Side-chain swaps in a nanobody modelled against dihydroneopterin aldolase

The nanobody covers one face of a helix on dihydroneopterin aldolase from Alphaproteobacteria. This surface has two aspartates toward one end, and small alanines and two arginines farther along. All structures here are predicted, and every binding outcome is computed from them rather than measured.

Target sequence: MTTRDRIFVRDFVLPAEIGIYGHEFGRTQKVRFNVTVELAGSTRGARDLTTVMSYDIVTDAIRAILARGHIQFVEMLAEEIADAVLADERAACVHVRVEKLEIIDGGVGVEIVRERRAPGG

Starting nanobody: EVQLVESGGGLVQPGGSLRLSCAASGRTFSIDIMGWFRQAPGQEREFVALITWSSGFTDYSDSAKGRFTISRDNAKNTVYLQMNSLKPEDTGVYFCAAIDKDTTPWVYWGQGTQVTVSS

The two are predicted to dock like this:
């Protein structure tokens, strides 16, 4: 089994407009993001930013998705983050956990794993 | 403390092209994301495109994908929106907007530039 090098964003908390209930519209609530990206290539010998995927791509993607407007489901948010990260060809697999922090004393949410798929055919 | 000034709007025939510019001034090192919104008469302002300052990540509304391209020139603190294959439904006032690192919704807005697509 070949293991992949990883980059990650851990415990990134942002205010987000999310949820399907009426009281959740027009306001933000704290959401915690944990994203790990398994890289297609090795970090061995990397000499510039174009060789190794930057974690800024991940944090930028999260901020960009939230900036588009209200998100109904944590599952949709997680899928959009995964899709945005996997659009970078240097990402082979992404692990996304999205947690709403204001529902209970703790976190509730979703965790997904998505792998890059080769084009069909 | 960021000022945004749009330019490049005008009247164009369907199928034509326009390039919008948005120059940022003031406390520009704090900008995290810049983007474009538009508003047609009698409608709510809608998202068109954004670009992130750090990695250059871009995103587009469904109506903009394939026709519009957002780009940036960090040295000039300027973003551009290249609009191709314009349609009458693209008519509206186009606003530049920015998100500051210290804030989290779109907090800086330009005054807008009119785009009219009419035969």
């Amino acid at each position: 089994m070949t293991t992949r090098d990883r980059i990650f964003v851990r415990d990134f908390v942002l205010p987000a407009e999310i949820g399907i209930y009426g009281h959740e519209f027009g306001r933000t609530q704290k959401v915690r993001f944990n994203v790990t990206v398994e890289l297609a290539g090795s970090t061995r010998g990397a000499r510039d930013l174009t060789t190794v995927m930057s974690y800024d791509i991940v944090t930028d993607a999260i901020r960009a998705i939230l900036a588009r407007g209200h998100i109904q489901f944590v599952e949709m948010l997680a899928e959009e983050i995964a899709d945005a990260v996997l659009a970078d060809e240097r990402a082979a697999c992404v692990h996304v956990r999205v947690e709403k922090l204001e529902i209970i004393d703790g976190g509730v949410g979703v965790e997904i794993v998505r792998e890059r798929r080769a084009p069909g055919g | 403390e960021v000022q945004l000034v749009e330019s490049g709007g005008g009247l164009v025939q369907p199928g034509g092209s326009l390039r919008l510019s948005c120059a940022a001034s003031g406390r520009t090192f704090s900008i995290d994301i810049m983007g474009w919104f538009r508003q047609a008469p009698g409608q709510e302002r809608e998202f068109v495109a954004l670009i992130t300052w750090s990695s250059g990540f871009t995103d587009y509304s469904d109506s903009a994908k394939g026709r519009f391209t957002i780009s940036r020139d960090n040295a000039k603190n300027t973003v551009y929106l290249q609009m191709n294959s314009l349609k009458p439904e693209d008519t509206g006032v186009y606003f530049c907007a920015a998100i500051d690192k210290d804030t989290t919704p779109w907090v800086y807005w330009g005054q807008g530039t009119q785009v009219t697509v009419s035969s």

Residues are numbered sequentially along each chain, without an antibody numbering scheme. Every swap is in the binder, and each candidate is built on and compared with the baseline, the best design so far.

1. With S54N and D59Q, both in CDR2, predicted affinity roughly matches the baseline. Ser54 hydrogen bonds to the target's Asp56, whereas Asn54 only grazes its Asp60. Gln59 replaces a salt bridge to the target's Arg68 with a hydrogen bond and adds packing on its Ala64, which may offset the losses. Neither swap is kept.

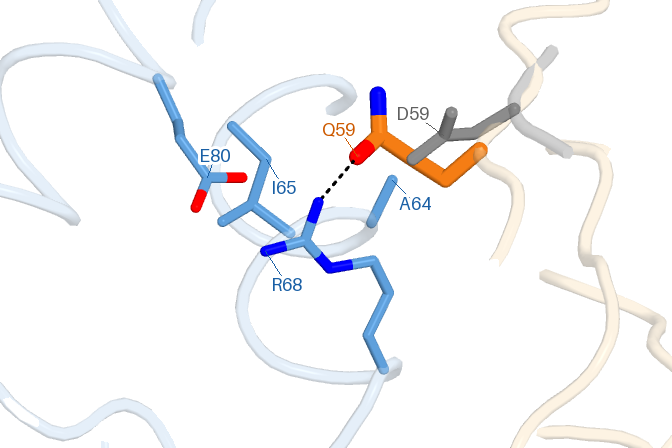
D59Q beside the target's Ala64 and Arg68, with the old side chain gray, the new one orange and target residues blue. In every panel, a dashed line is a polar contact in that particular model; the text goes by what most predictions agree on, which may be fewer bonds.

2. The complex bearing I33V, W53I and P105R is predicted to be tighter, and becomes the baseline. In CDR1, the smaller Val33 nearly loses contact with the target's Arg63. Positions 53 and 105 make no steady contact before or after. The gain may be indirect, since the binder's Thr104 in CDR3 now packs on the target's Leu14 and hydrogen bonds to its Pro15 backbone.

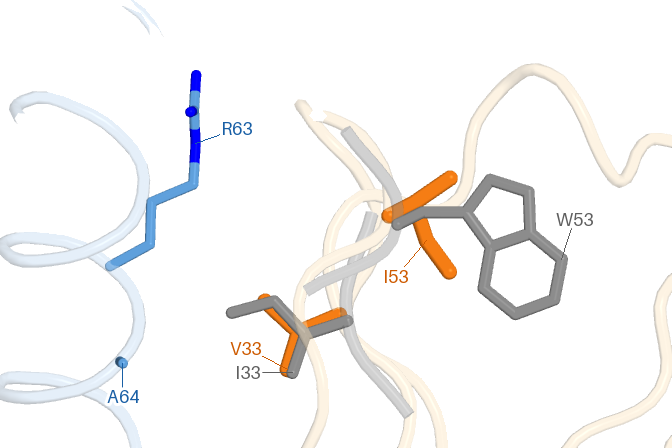
I33V and W53I, with the target's Arg63 and Ala64.

3. The modelled affinity conferred by S54G, S55G and I99V trails the baseline. The two serines pack on and hydrogen bond to the target's Asp56 and Asp60; the glycines retain little beyond a backbone bond to Asp60. In CDR3, Val99 scarcely reaches the target's Ala67, against which isoleucine packs. All three swaps shorten a contacting side chain, plausibly explaining the decline.

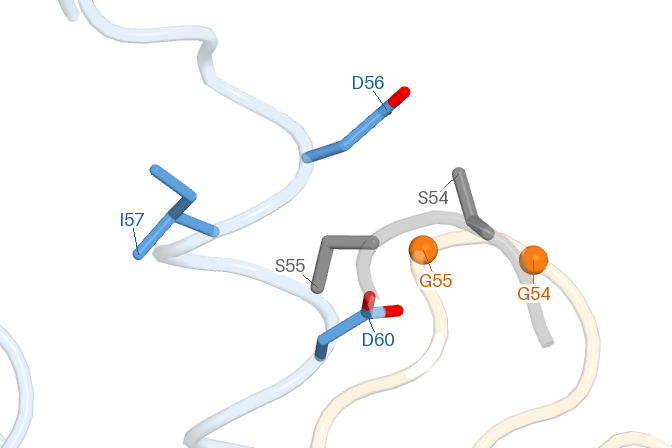
S54G and S55G, with the target's Asp56, Ile57 and Asp60.

4. Predicted binding after L50V and D59E is reduced. Val50 in CDR2 still packs on the target's Ala64, and Glu59 keeps the salt bridge to its Arg68 while adding packing on both. The binder's Ser54 and Ser55, however, stop packing on the target's Asp56, so the loss may arise away from the swapped positions.

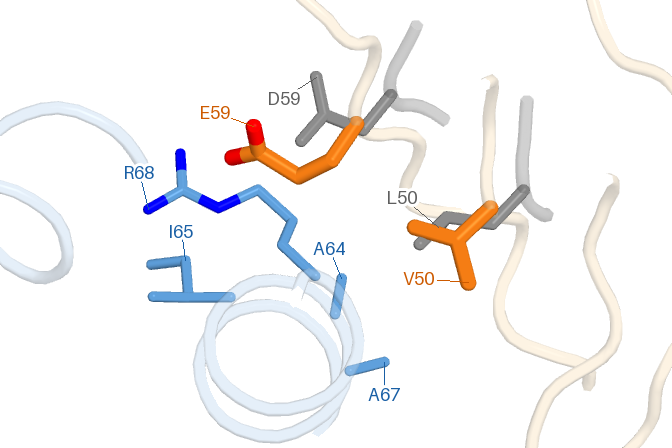
L50V and D59E, with the target's Ala64, Ala67 and Arg68.

5. With D32N and T103D, computed affinity increases, and both swaps enter the baseline. Asn32 in CDR1 packs on the target's Arg63 without the former salt bridge, while Asp103 in CDR3 just reaches that arginine. The binder's Ser54 also loses its hydrogen bond to the target's Asp56. These contacts do not explain the gain, though removing a negative charge near the target's Asp60 may help.

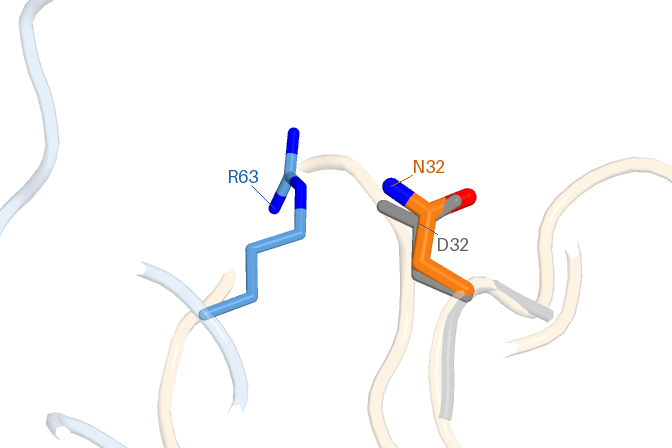
D32N beside the target's Arg63.

6. The complex bearing N32G, T52V and K101N is predicted to be far looser. Valine resembles threonine in shape but lacks the hydroxyl with which Thr52 in CDR2 bonds to the target's Asp60. Gly32 loses packing on the target's Arg63, and Asn101 loses the backbone bond that Lys101 makes to it. The pose shifts, bringing the binder's Asp59 close to the like-charged target residue Glu80.

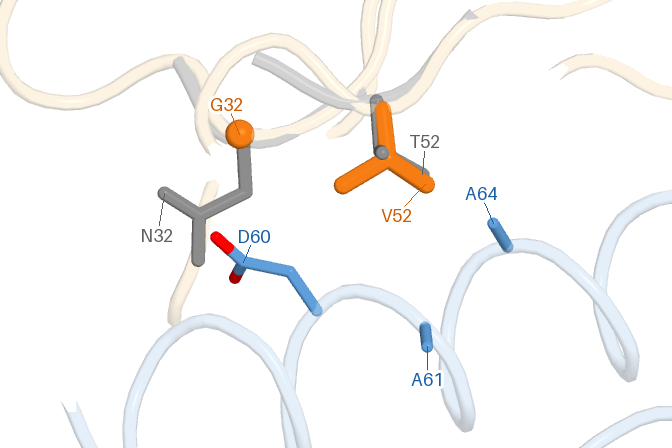
T52V and N32G, with the target's Asp60, Ala61 and Ala64 and the old binder laid onto the new pose.

7. The expected affinity conferred by I99M, T104Q and W106E falls far below the baseline, and the binder cannot be placed reliably. In the baseline, Ile99 and Trp106 pack on the target's Ala67, Trp106 also bonds to its backbone, and Thr104 fits against its Leu14, Pro15 and Leu66. Flexible or charged replacements probably suit this largely nonpolar patch poorly.

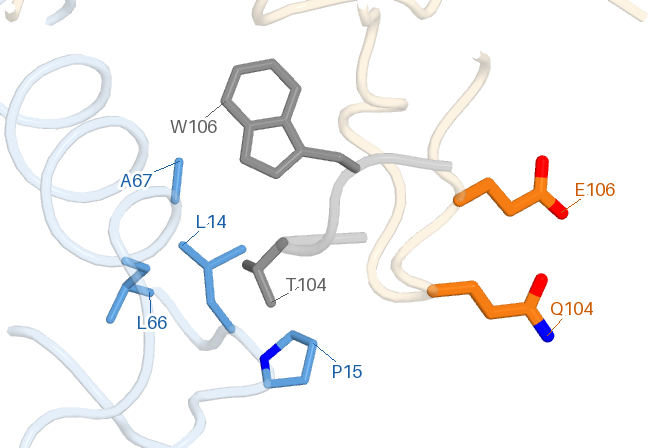
T104Q and W106E laid onto the earlier pose, with the target's Leu14, Pro15, Leu66 and Ala67.

8. Modelled binding after I53V, I99W and K101N is greatly reduced. Position 53 has little contact to lose, Trp99 still packs on the target's Ala67, and Asn101 hydrogen bonds to its Arg63. Yet the binder's Thr104 loses its hold on the target's Leu14, Pro15 and Leu66, suggesting that the bulky ring or the change at 101 displaces CDR3.

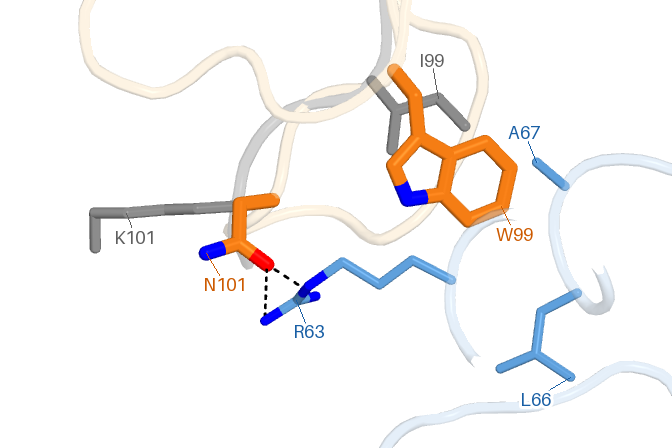
I99W and K101N, with the target's Arg63, Leu66 and Ala67.

9. With F57E and T104I, predicted affinity drops sharply, and no dependable pose emerges. The binder's Phe57 in CDR2 lies on the target's Ala61, Ala64 and Ala84, which offer a glutamate no charged partner. Ile104 lacks the hydroxyl that threonine can offer the target's Pro15 backbone. Either swap could be responsible.

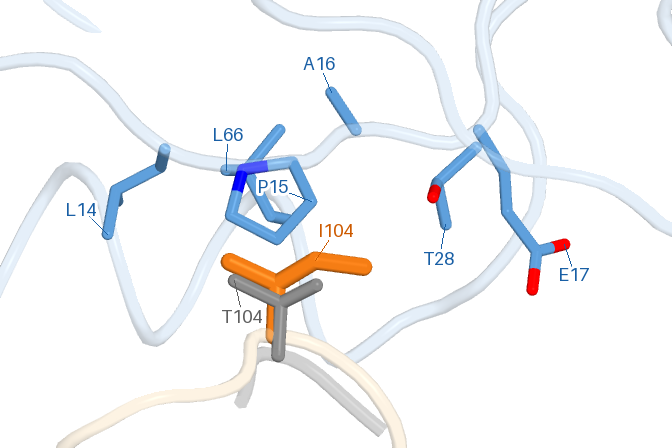
T104I, with the target's Leu14, Pro15 and Leu66.

10. The complex bearing T52V, S54D and W106D is expected to be much looser, and its arrangement is uncertain. Val52 cannot hydrogen bond to the target's Asp60, and Asp106 removes the ring that covers its Ala67. Asp54 would also put a negative charge beside the target's Asp56, where repulsion is likely.

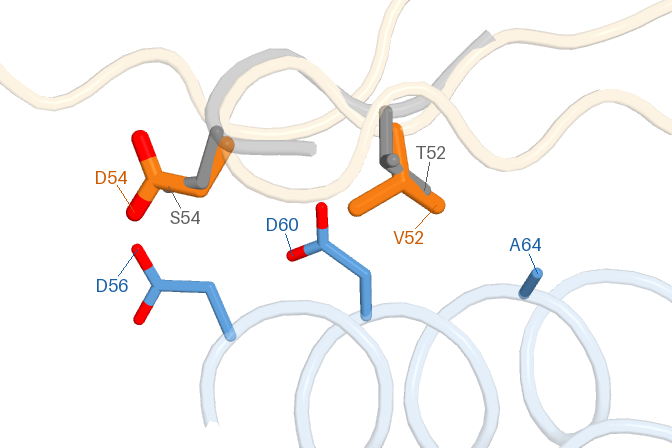
T52V and S54D laid onto the earlier pose, with the target's Asp56, Asp60 and Ala64.

11. The computed affinity conferred by I53Y, S54E and I99F trails the baseline by a wide margin. Tyr53, like isoleucine, only brushes the target's Asp60, and Phe99 maintains packing on its Ala67. Glu54 gains a backbone bond to Asp60 but brings its carboxylate close to the target's Asp56. Repulsion is a plausible cause, although the larger ring at 99 may contribute.

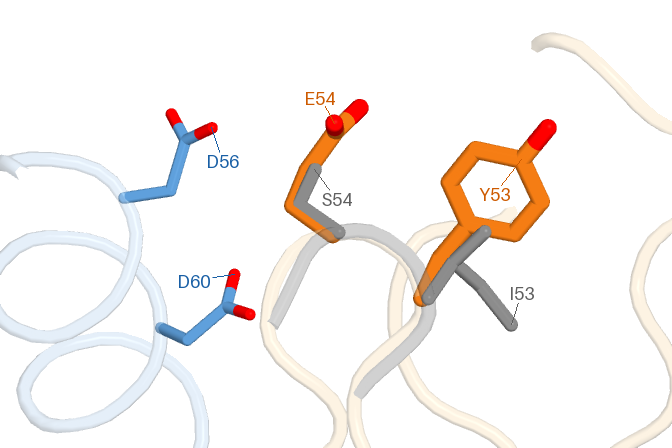
S54E and I53Y, with the target's Asp56 and Asp60.

12. Predicted binding after S55H and W106Y is reduced. His55 keeps the backbone bond to the target's Asp60 but loses serine's side-chain bond to it, along with packing on its Asp56. Tyr106 packs on the target's Ala67 without bonding to its backbone. New packing by the binder's Leu50, Thr52 and Asp59 apparently fails to compensate.

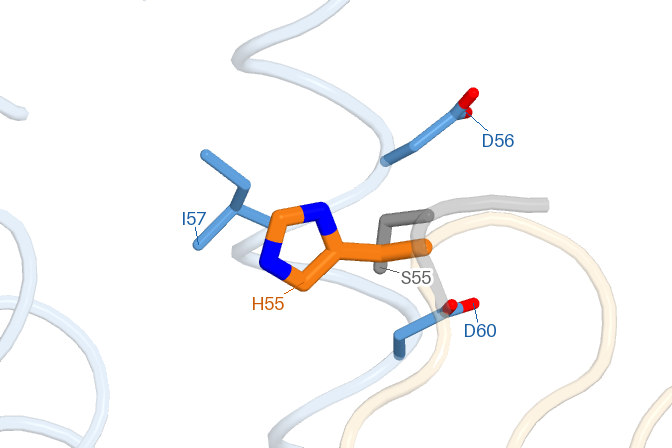
S55H, with the target's Asp56, Ile57 and Asp60.

13. With V33G, S55G and T104S, modelled affinity decreases greatly. Neither glycine makes a steady contact, and Ser104 lies against the target's Arg63 instead of its Leu14, Pro15 and Leu66. The pose shifts, and the binder's Thr52 loses its bond to the target's Asp60. As in candidate 3, removing the side chain at 55 may loosen the CDR2 anchor.

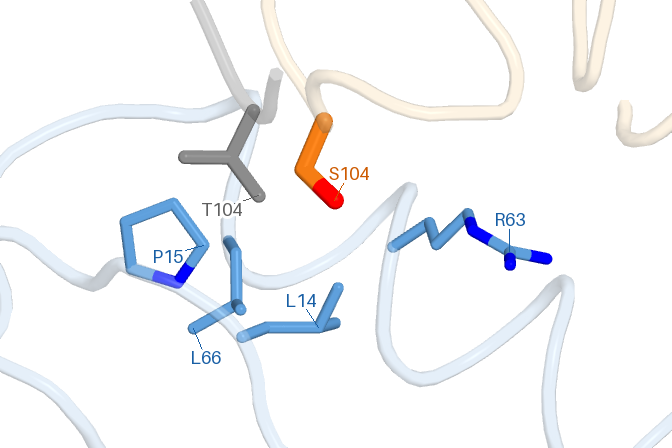
T104S, with the target's Leu14, Pro15, Arg63 and Leu66.

14. The complex bearing S54P, F57I and T104S is predicted to be tighter, and becomes the baseline. Pro54 still packs on the target's Asp56, while the binder's Ser55 gains a hydrogen bond to that residue's backbone, perhaps because proline stiffens the loop. The binder's Ile57 packs on the target's Asp60 and Ala61 in place of the three alanines. Ser104 retains the Pro15 backbone bond and Leu66 contact on the target, so it is unlikely to explain candidate 13 alone.

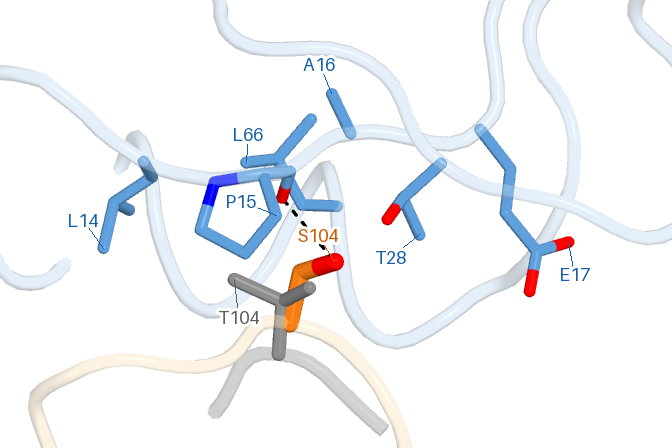
T104S, with the target's Leu14, Pro15, Glu17 and Leu66.

15. The expected affinity conferred by L50P, S55R and D100G is far below the baseline. The binder adopts a different pose, with Pro50 on the target's Phe25 instead of its Ala64 and Arg68. Gly100 in CDR3 bonds to the target's Gln72, whereas aspartate only grazes its Arg63. Arg55 makes no steady contact, suggesting that a positive charge cannot simply replace serine's close fit at the target's Asp60. Proline may also distort the strand at 50.

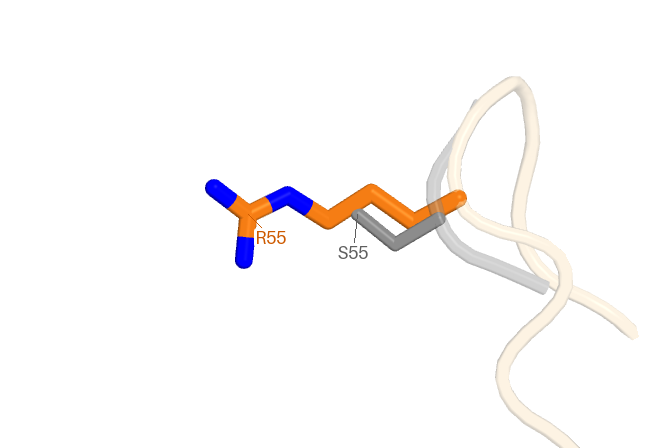
S55R with the old binder laid onto the new pose, and no target residue close enough to be drawn.

16. Computed binding after D100Q and S104Y is greatly reduced. Gln100, like aspartate, hardly contacts the target's Arg63. Tyr104 trades the Pro15 backbone bond and Leu66 contact for packing on the target's Pro15, Glu17 and Thr28, while the binder's Arg105 loses its packing on Thr28. The ring is probably too large here, though a role for Asp100 cannot be excluded.

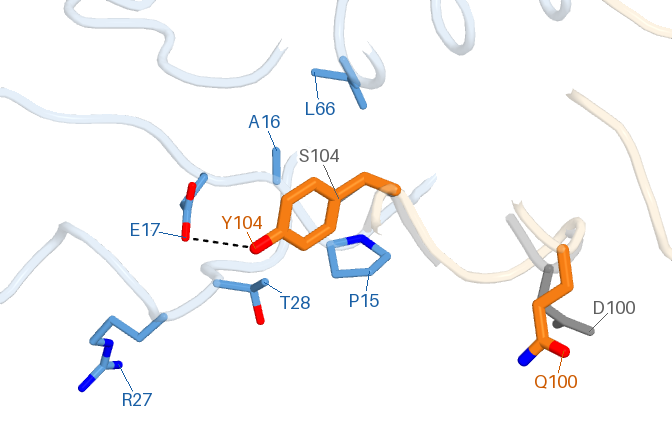
S104Y and D100Q, with the target's Pro15, Glu17, Thr28 and Leu66.

17. With L50Y, D100E and R105Q, predicted affinity falls steeply. Tyr50 adds packing on the target's Ala67 and a bond to its Ala64 backbone, but the binder's framework residue Phe47 loses contact with the target's Arg68. Gln105 makes only a hydrogen bond where arginine forms a salt bridge to the target's Glu17. Glu100 remains marginal. Crowding and the lost charge pair may outweigh the new contacts.

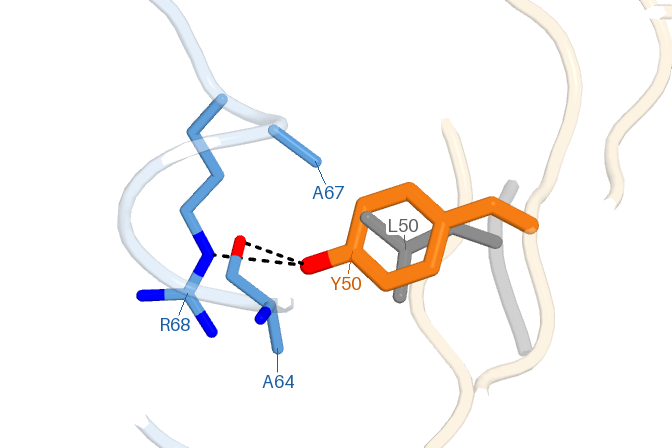
L50Y, with the target's Ala64, Ala67 and Arg68.

18. The complex bearing F29S, N32G and W106Y is predicted to be about as tight as the baseline, which stays in place. Position 29 in CDR1 has no steady contact either way. Gly32 largely releases the target's Arg63, but the binder's Lys101 now packs there. Tyr106 again covers the target's Ala67 without the backbone bond. This tolerance suggests that the companion swaps matter more in candidates 6 and 12.

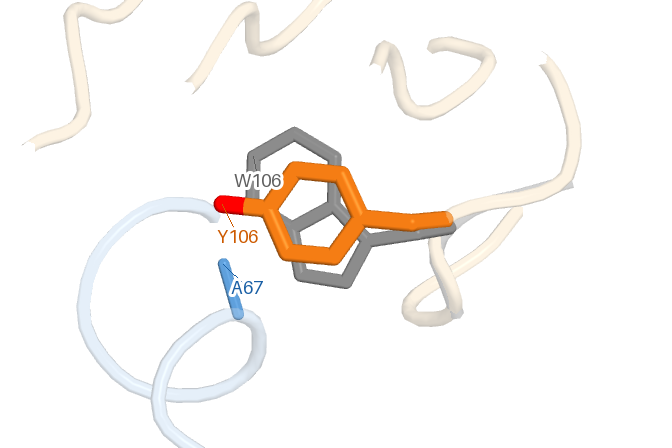
W106Y beside the target's Ala67.

The best design is candidate 14, which carries I33V, W53I, P105R, D32N, T103D, S54P, F57I and T104S. Its modelled interface is confident, and it is predicted to bind far better than the starting nanobody.

Final nanobody: EVQLVESGGGLVQPGGSLRLSCAASGRTFSINVMGWFRQAPGQEREFVALITIPSGITDYSDSAKGRFTISRDNAKNTVYLQMNSLKPEDTGVYFCAAIDKDDSRWVYWGQGTQVTVSS

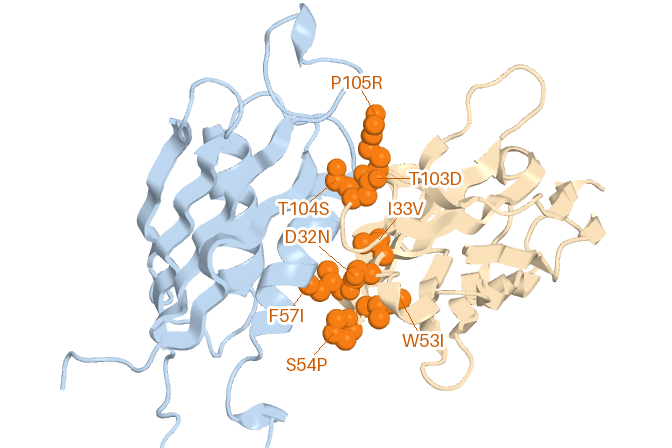
The final complex, with the target pale blue, the binder pale orange and side chains that differ from the start as orange spheres.

Because the swaps come in groups, preferences at single positions are inferences. The predictions favor small hydroxyl side chains at binder positions 52 and 55, bonded to the target's Asp60, with a compact uncharged residue at 54 and a nonpolar one at 57. Farther along the helix, they favor the binder's Phe47, Leu50 and Asp59 around the target's Arg68, and neutral Asn32 and the backbone of Lys101 at its Arg63. The target's Ala67 is best covered by isoleucine at 99 and an aromatic ring at 106. Beside the helix, serine or threonine at 104 bonds to the target's Pro15 backbone, and arginine at 105 pairs with its Glu17.

The predictions disfavor acidic side chains at 54, 57 and 106, loss of the hydroxyl at 52 or 55, and bulky rings at 50, 99 and 104. Replacing Asp100 also warrants caution, since every candidate that does so fares far worse in the models despite that residue's slight contact with the target.